Changing a minibinder against SecB, step by step

The target was the preprotein translocase subunit SecB from an unclassified Treponema.

Target sequence: MNNEYTEFVKAIELSAVNLVESHEKVFFTPSDAQLDKVKIDTEHAYNKDDPINQDSTLLNHHKYKFTFSVDDKTYFVAEYIVFIAFTIKDKETVERLLKIEEIKQMFINKQIDRLVWSYLRGIVMDAFNKHSLRPIPLPLLC

Starting binder sequence: SRRSRRRALRRFLLLLYAAAFDYAGDDDDDDDDYAELYEAFRARARELFRRFLRRHPDDPEVRRRAEAILKKVLAEAKDGSLFNFYYKRTRN

Predicted complex (target, then binder):
Amino acid sequence: MNNEYTEFVKAIELSAVNLVESHEKVFFTPSDAQLDKVKIDTEHAYNKDDPINQDSTLLNHHKYKFTFSVDDKTYFVAEYIVFIAFTIKDKETVERLLKIEEIKQMFINKQIDRLVWSYLRGIVMDAFNKHSLRPIPLPLLC
Amino acid sequence: SRRSRRRALRRFLLLLYAAAFDYAGDDDDDDDDYAELYEAFRARARELFRRFLRRHPDDPEVRRRAEAILKKVLAEAKDGSLFNFYYKRTRN
């Protein structure tokens, strides 16, 4: 399985990461003292048919919603739909290996989720700054 | 051009799949009534299709391929697979 996963990864190349949609809303501005105990709720969704193979491209689309709260009150919500595209370098290999559910799950868990998390960490930091809120970094992804 | 048509049709497909997230259930919603989801999604998808065609007037190949894309996505909406999301939730 590790050999097949490596073969799959070598058959593709990252070509795009796009923010397709974003919605951000501030409910109130917390005090500095409140910001010592921010709670972050993360909701993540993607269709079980991802990745979609179209025109020599693997297409992935994932939605994230981050809810930031203090004292059990939501003060900032940020929602994003991210699009991730890979150019297919070896079509036969990709078509064969994507039929293997474990390969699909490893691709999502090891490549897509980590890539998107790193991308959104920057987007969220900018969103806080745009709305004049003290930035709260996204936590480490386990 | 052929590349321009391909890019435009890919964008149309992406917009349809992105729109599907608006009809995903909430955390609290365990109602699986796909008929209501299908009708709501179909109305939105037809609106996106009309907007797409306005940007590509008098191009029968683009129309034909966009219709095929729409038919495929609507079939996925009708059988419910379009709304069958993996969902993860984390608190820190």

Every structure and every shift in binding described here was predicted by computation, and none was checked by experiment.

The first step made F21→S and F85→Y. The binder's helical F21 had rested against target A45, H61, H62, K63 and I81, and its strand residue F85 against target Y46 and N47. Computed binding went down sharply, so the start remained the running best. No reliable complex emerged. Serine probably left a hydrophobic patch uncovered, though the tyrosine may have contributed.

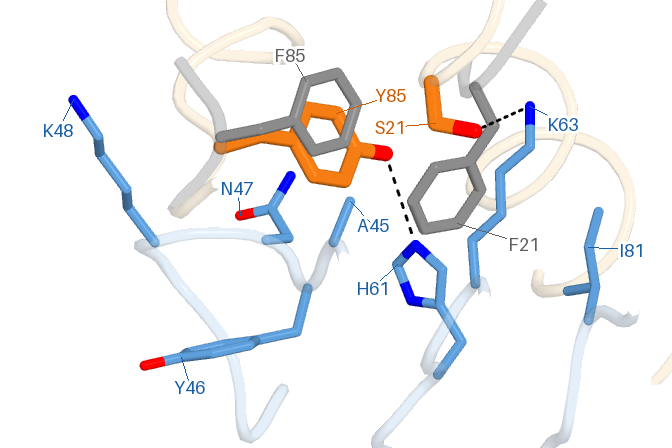
F21→S and F85→Y near target A45, Y46, H61 and I81, with old side chains gray, new ones orange and target residues blue. These views use one predicted model apiece and draw its polar contacts as dashes; a bond that most other predictions lack is treated as absent in the text.

Next came R10→I and L14→E in the binder's first helix, where R10 had hydrogen-bonded to target T57 and L14 had touched target F83. The pair was predicted to boost binding and became the running best. I10 lay against target L59, while E14 kept F83, added V20 and hydrogen-bonded to N18. Binder R6 now bonded to target T57 and the D55 backbone. Added nonpolar contact and new hydrogen bonds may both have helped.

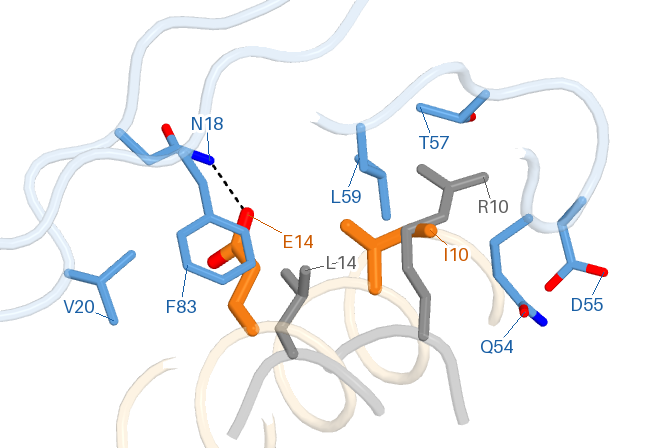
R10→I and L14→E near target N18, V20, T57, L59 and F83.

L13→W enlarged a helix residue that touched target Q54 and L59. It was predicted to bind worse and was dropped. Tryptophan met the same partners, so the contacts gave no clear explanation.

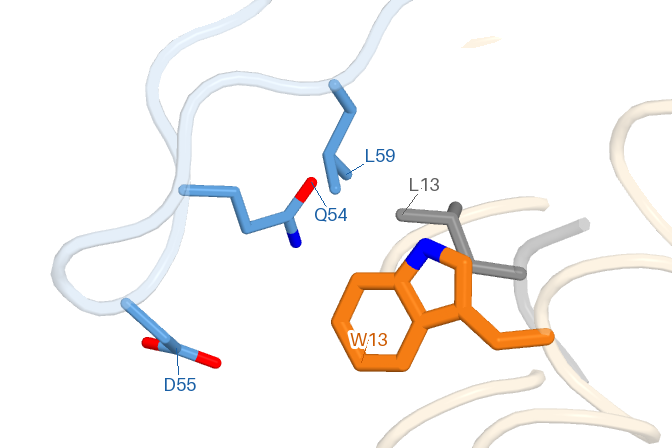
L13→W beside target Q54, D55 and L59.

F21→L replaced the binder ring lying on target A45, H61, H62, K63 and I81. This was predicted to be tolerated, with binding about level, and the running best kept F21. Leucine reached the same residues, suggesting that hydrophobic bulk mattered here more than aromaticity.

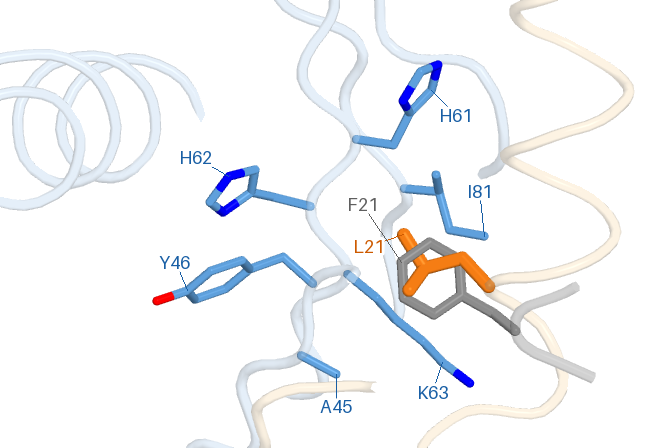
F21→L among target A45, H61, H62, K63 and I81.

A18→Y and L82→T followed. The binder's helical A18 had touched target I81, and its loop residue L82 had a backbone hydrogen bond to target N47. A large predicted loss ruled out the pair. No dependable structure showed why, although tyrosine may have been too big for alanine's space.

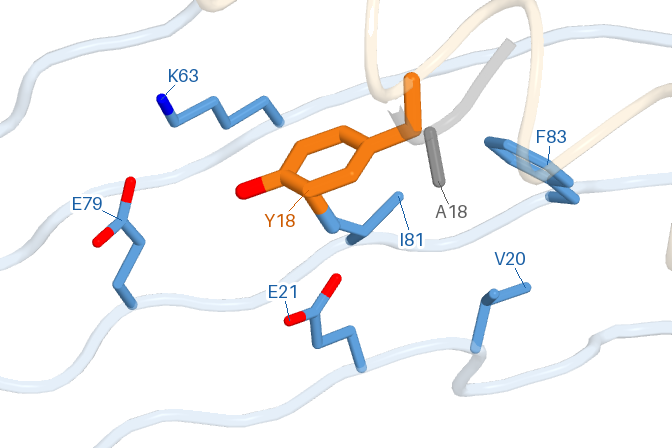
A18→Y near target V20, I81 and F83.

The next step combined R6→Y, Y86→W and R89→K. Binder R6 had bonded to target D55 and T57. In the strand, Y86 had paired backbones with target Y46 and leaned on Y46 and K48, and R89 had touched target E43. The set was predicted to be very damaging and was discarded. The binder could not be placed reliably, leaving the cause open.

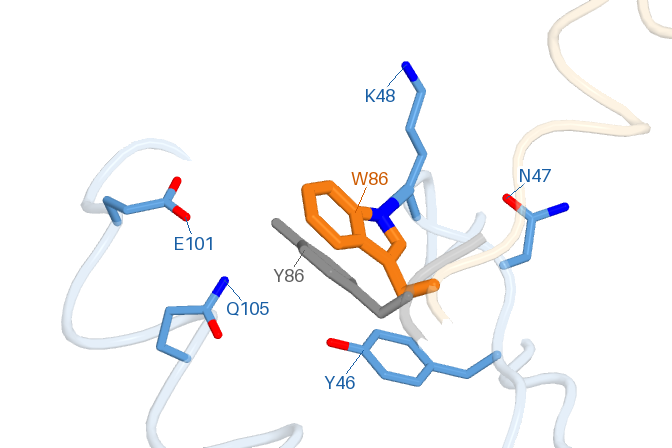
Y86→W near target Y46, K48 and E101.

Then came R11→P, R65→Y and F83→I. Binder R11 and F83 had only grazed target V20 and N47 respectively, while R65, in the third helix, had formed a salt bridge with target D55. Computed binding fell steeply, and the running best stood. There was no trustworthy complex to inspect, but proline could have disrupted the first helix, and tyrosine could not replace the salt bridge.

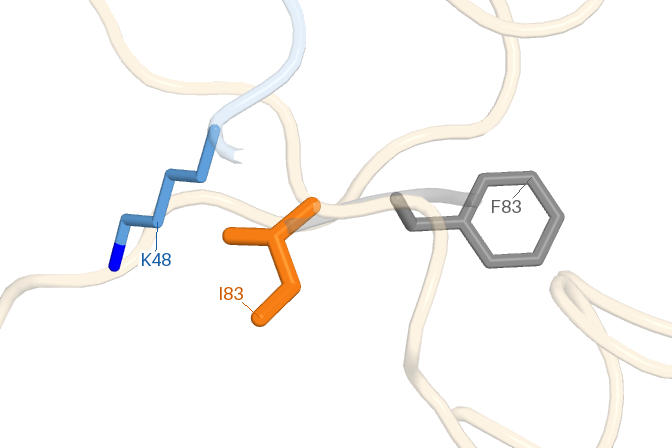
Binder F83→I near target K48.

R11→K, on its own, altered the helix residue that brushed target V20. Predicted binding was essentially unchanged, and arginine stayed. Lysine merely brushed target N18, as might be expected of a peripheral position keeping its charge.

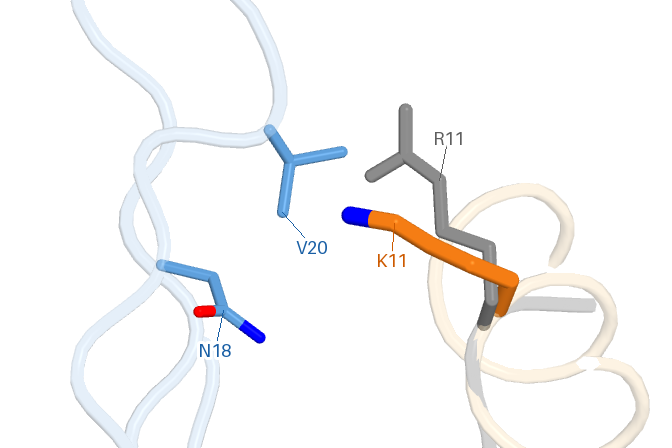
R11→K near target N18 and V20.

Y86→K changed the strand residue that paired with target Y46 and lay against Y46 and K48. Computed binding went up, giving a new running best. Lysine kept those contacts, and binder A18 gained one with target F83. The ring was evidently dispensable, but the contacts did not clearly account for the gain.

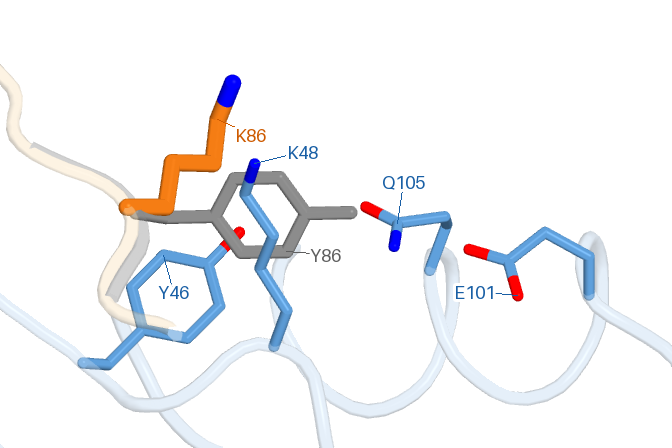
Y86→K near target Y46, K48 and E101.

R6→E, N84→V and F85→K came together. Binder R6 had bonded to target D55 and T57, N84 had paired backbones with target K48, and F85 had rested on target Y46 and N47. The trio was predicted to diminish binding greatly and was set aside. The binder shifted, with V84 pairing with target Y46, K85 scarcely reaching H44 and A45, and E6 sitting by the like-charged D55. Lost aromatic contact and charge repulsion were both plausible costs.

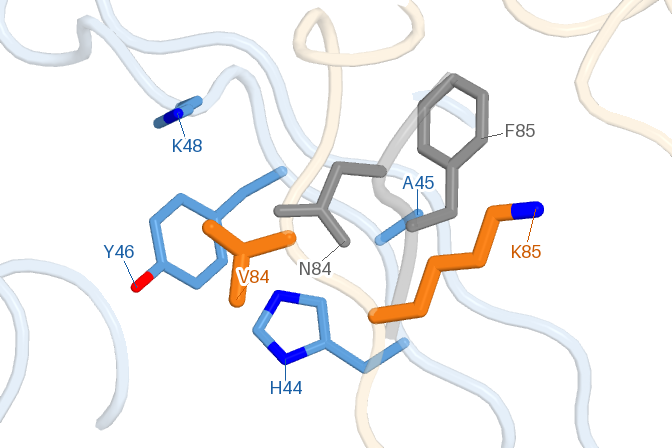
N84→V and F85→K near target H44, A45, Y46 and K48, with the old binder laid onto the new pose.

The following step tried R6→E and N84→V with Y17→M. Binder R6 still held target D55 and T57, N84 held K48, and the helical Y17 touched target I52, H61 and F83. This combination was predicted to be advantageous and became the running best. M17 lay on target N47, H61 and F83, binder L13 moved onto I52 and H61, and binder K72 formed a salt bridge with D49.

The strand also slid by two residues, pairing V84 with target Y46 and K86 with H44, where the lysine reached N109 and D113. Since E6 and V84 appeared in both this step and the previous one, the difference presumably came from keeping F85, adding M17, or both.

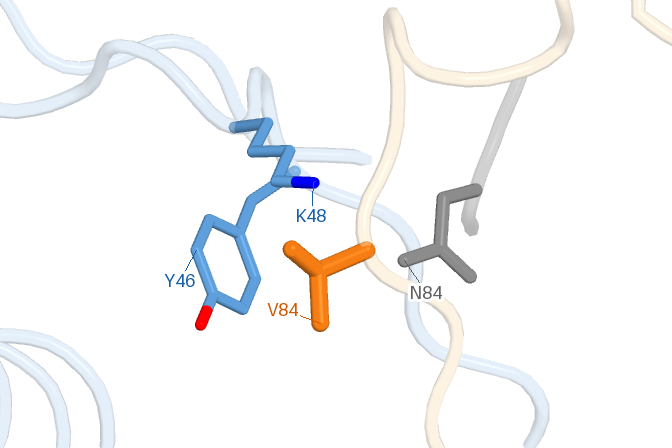
N84→V beside target Y46 and K48, with the old binder laid onto the new pose.

L13→F, L82→F and R89→N were next. Binder L13 had touched target I52 and H61, L82 had paired backbones with K48, and R89 had a salt bridge to D41, near the like-charged K39. The result was a large predicted loss, and none was kept. Both phenylalanines preserved the old contacts, with F13 adding target L59, but N89 offered D41 only a hydrogen bond. Losing the charge pair may have hurt, as may extra bulk at 13, echoing the tryptophan.

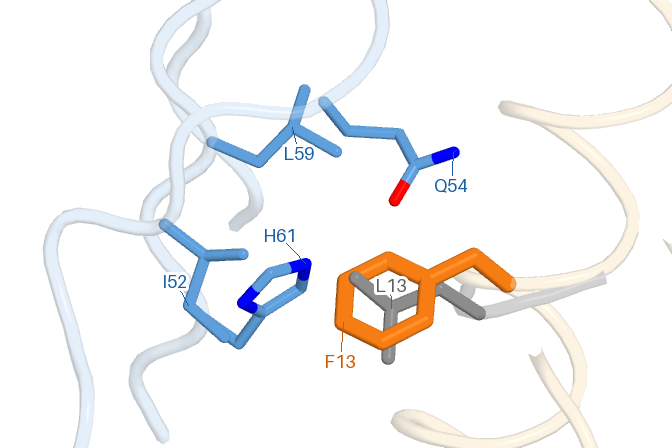
L13→F among target I52, Q54, L59 and H61.

Another step made E14→A and K86→R. Binder E14 had touched target F83, while K86 had paired with H44, hydrogen-bonded to N109 and formed a salt bridge with D113. This design was predicted to bind far worse and was dropped. A14 still touched target F83, but R86 paired with Y46 and made its salt bridge with E101. The strand's return to its earlier alignment may have been costly, though neither change was isolated.

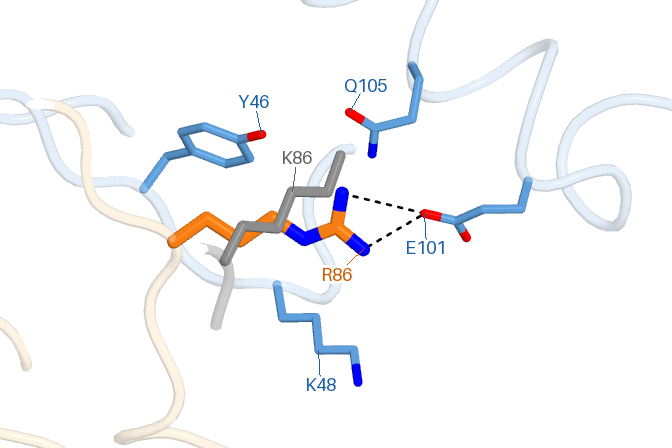
K86→R near target Y46, K48 and E101, with the old binder laid onto the new pose.

S81→G, F83→Y and K86→L altered the binder's loop and strand. S81 had skimmed target K48, F83 had skimmed A45 through K48, and K86 had engaged H44, N109 and D113. Computed binding went far down, and the running best held. No reliable arrangement was found. Leucine could not supply lysine's polar bonds, which was one possible cause.

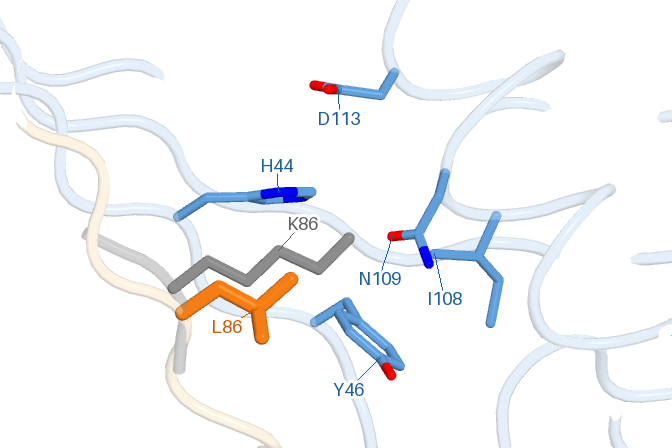
K86→L near target H44, N109 and D113.

R65→L, L82→A and K88→L replaced a binder residue salt-bridged to target D55 and two that paired backbones with target K48 and T42. They were predicted to be severely damaging and were not carried forward. With no credible complex, the lost salt bridge was only a suspect.

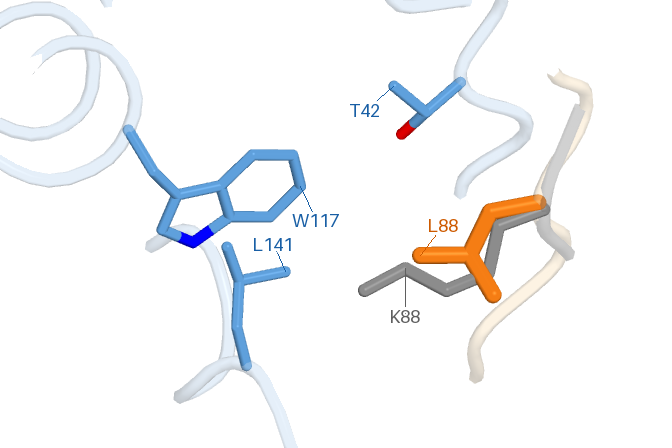
K88→L near target T42, W117 and L141.

Then came E14→L, F83→L and T90→Y. Binder E14 had touched target F83, the binder's own F83 had grazed target A45 through K48, and T90 had paired with target I40 and touched P139. Computed binding dropped heavily, leaving the running best in place. L14 kept its contact and L83 just reached target N47, but the binder shifted and Y90 paired with target T42. Tyrosine may have fitted threonine's site poorly, though the other changes could share the blame.

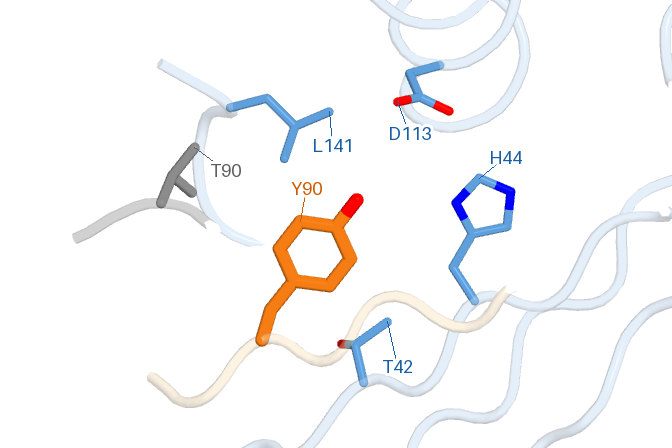
T90→Y near target T42, H44 and L141, with the old binder laid onto the new pose.

The best design overall carried R6→E, R10→I, L14→E, Y17→M, N84→V and Y86→K, and was predicted to bind far better than the start.

Its sequence: SRRSRERALIRFLELLMAAAFDYAGDDDDDDDDYAELYEAFRARARELFRRFLRRHPDDPEVRRRAEAILKKVLAEAKDGSLFVFKYKRTRN

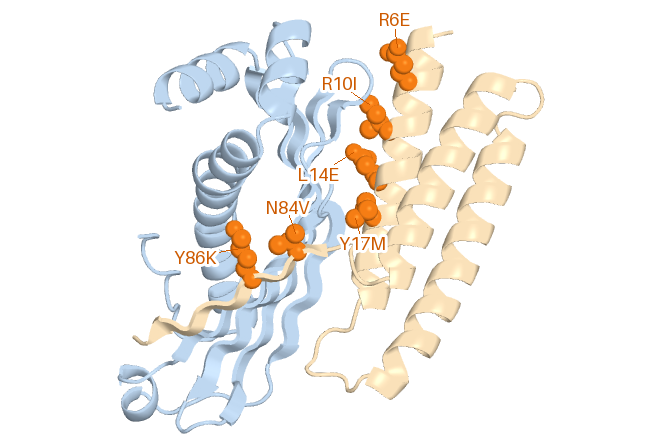
The final complex, with the target pale blue, the binder pale orange and side chains differing from the start as orange spheres.

The predictions favored a binder that laid a helix across the target's sheet and paired a strand with the stretch from target V38 to K48. On the helix, they favored nonpolar side chains of moderate size: I10 against target L59, L13 against I52 and H61, and M17 against H61 and F83. Binder position 21 took either phenylalanine or leucine over target A45 and I81.

Along the binder's strand, they favored V84 and F85 by target Y46 and A45, lysine at 86 for target N109 and D113, and arginine at 89 for D41. Binder R65 and K72 matched target D55 and D49. The clearest thing to avoid was tryptophan at 13. Serine at 21, tyrosine at 18 or 90, proline in the helix, replacing F85 and removing salt bridges also accompanied predicted losses, but only in combination with other changes, so those warnings remained tentative.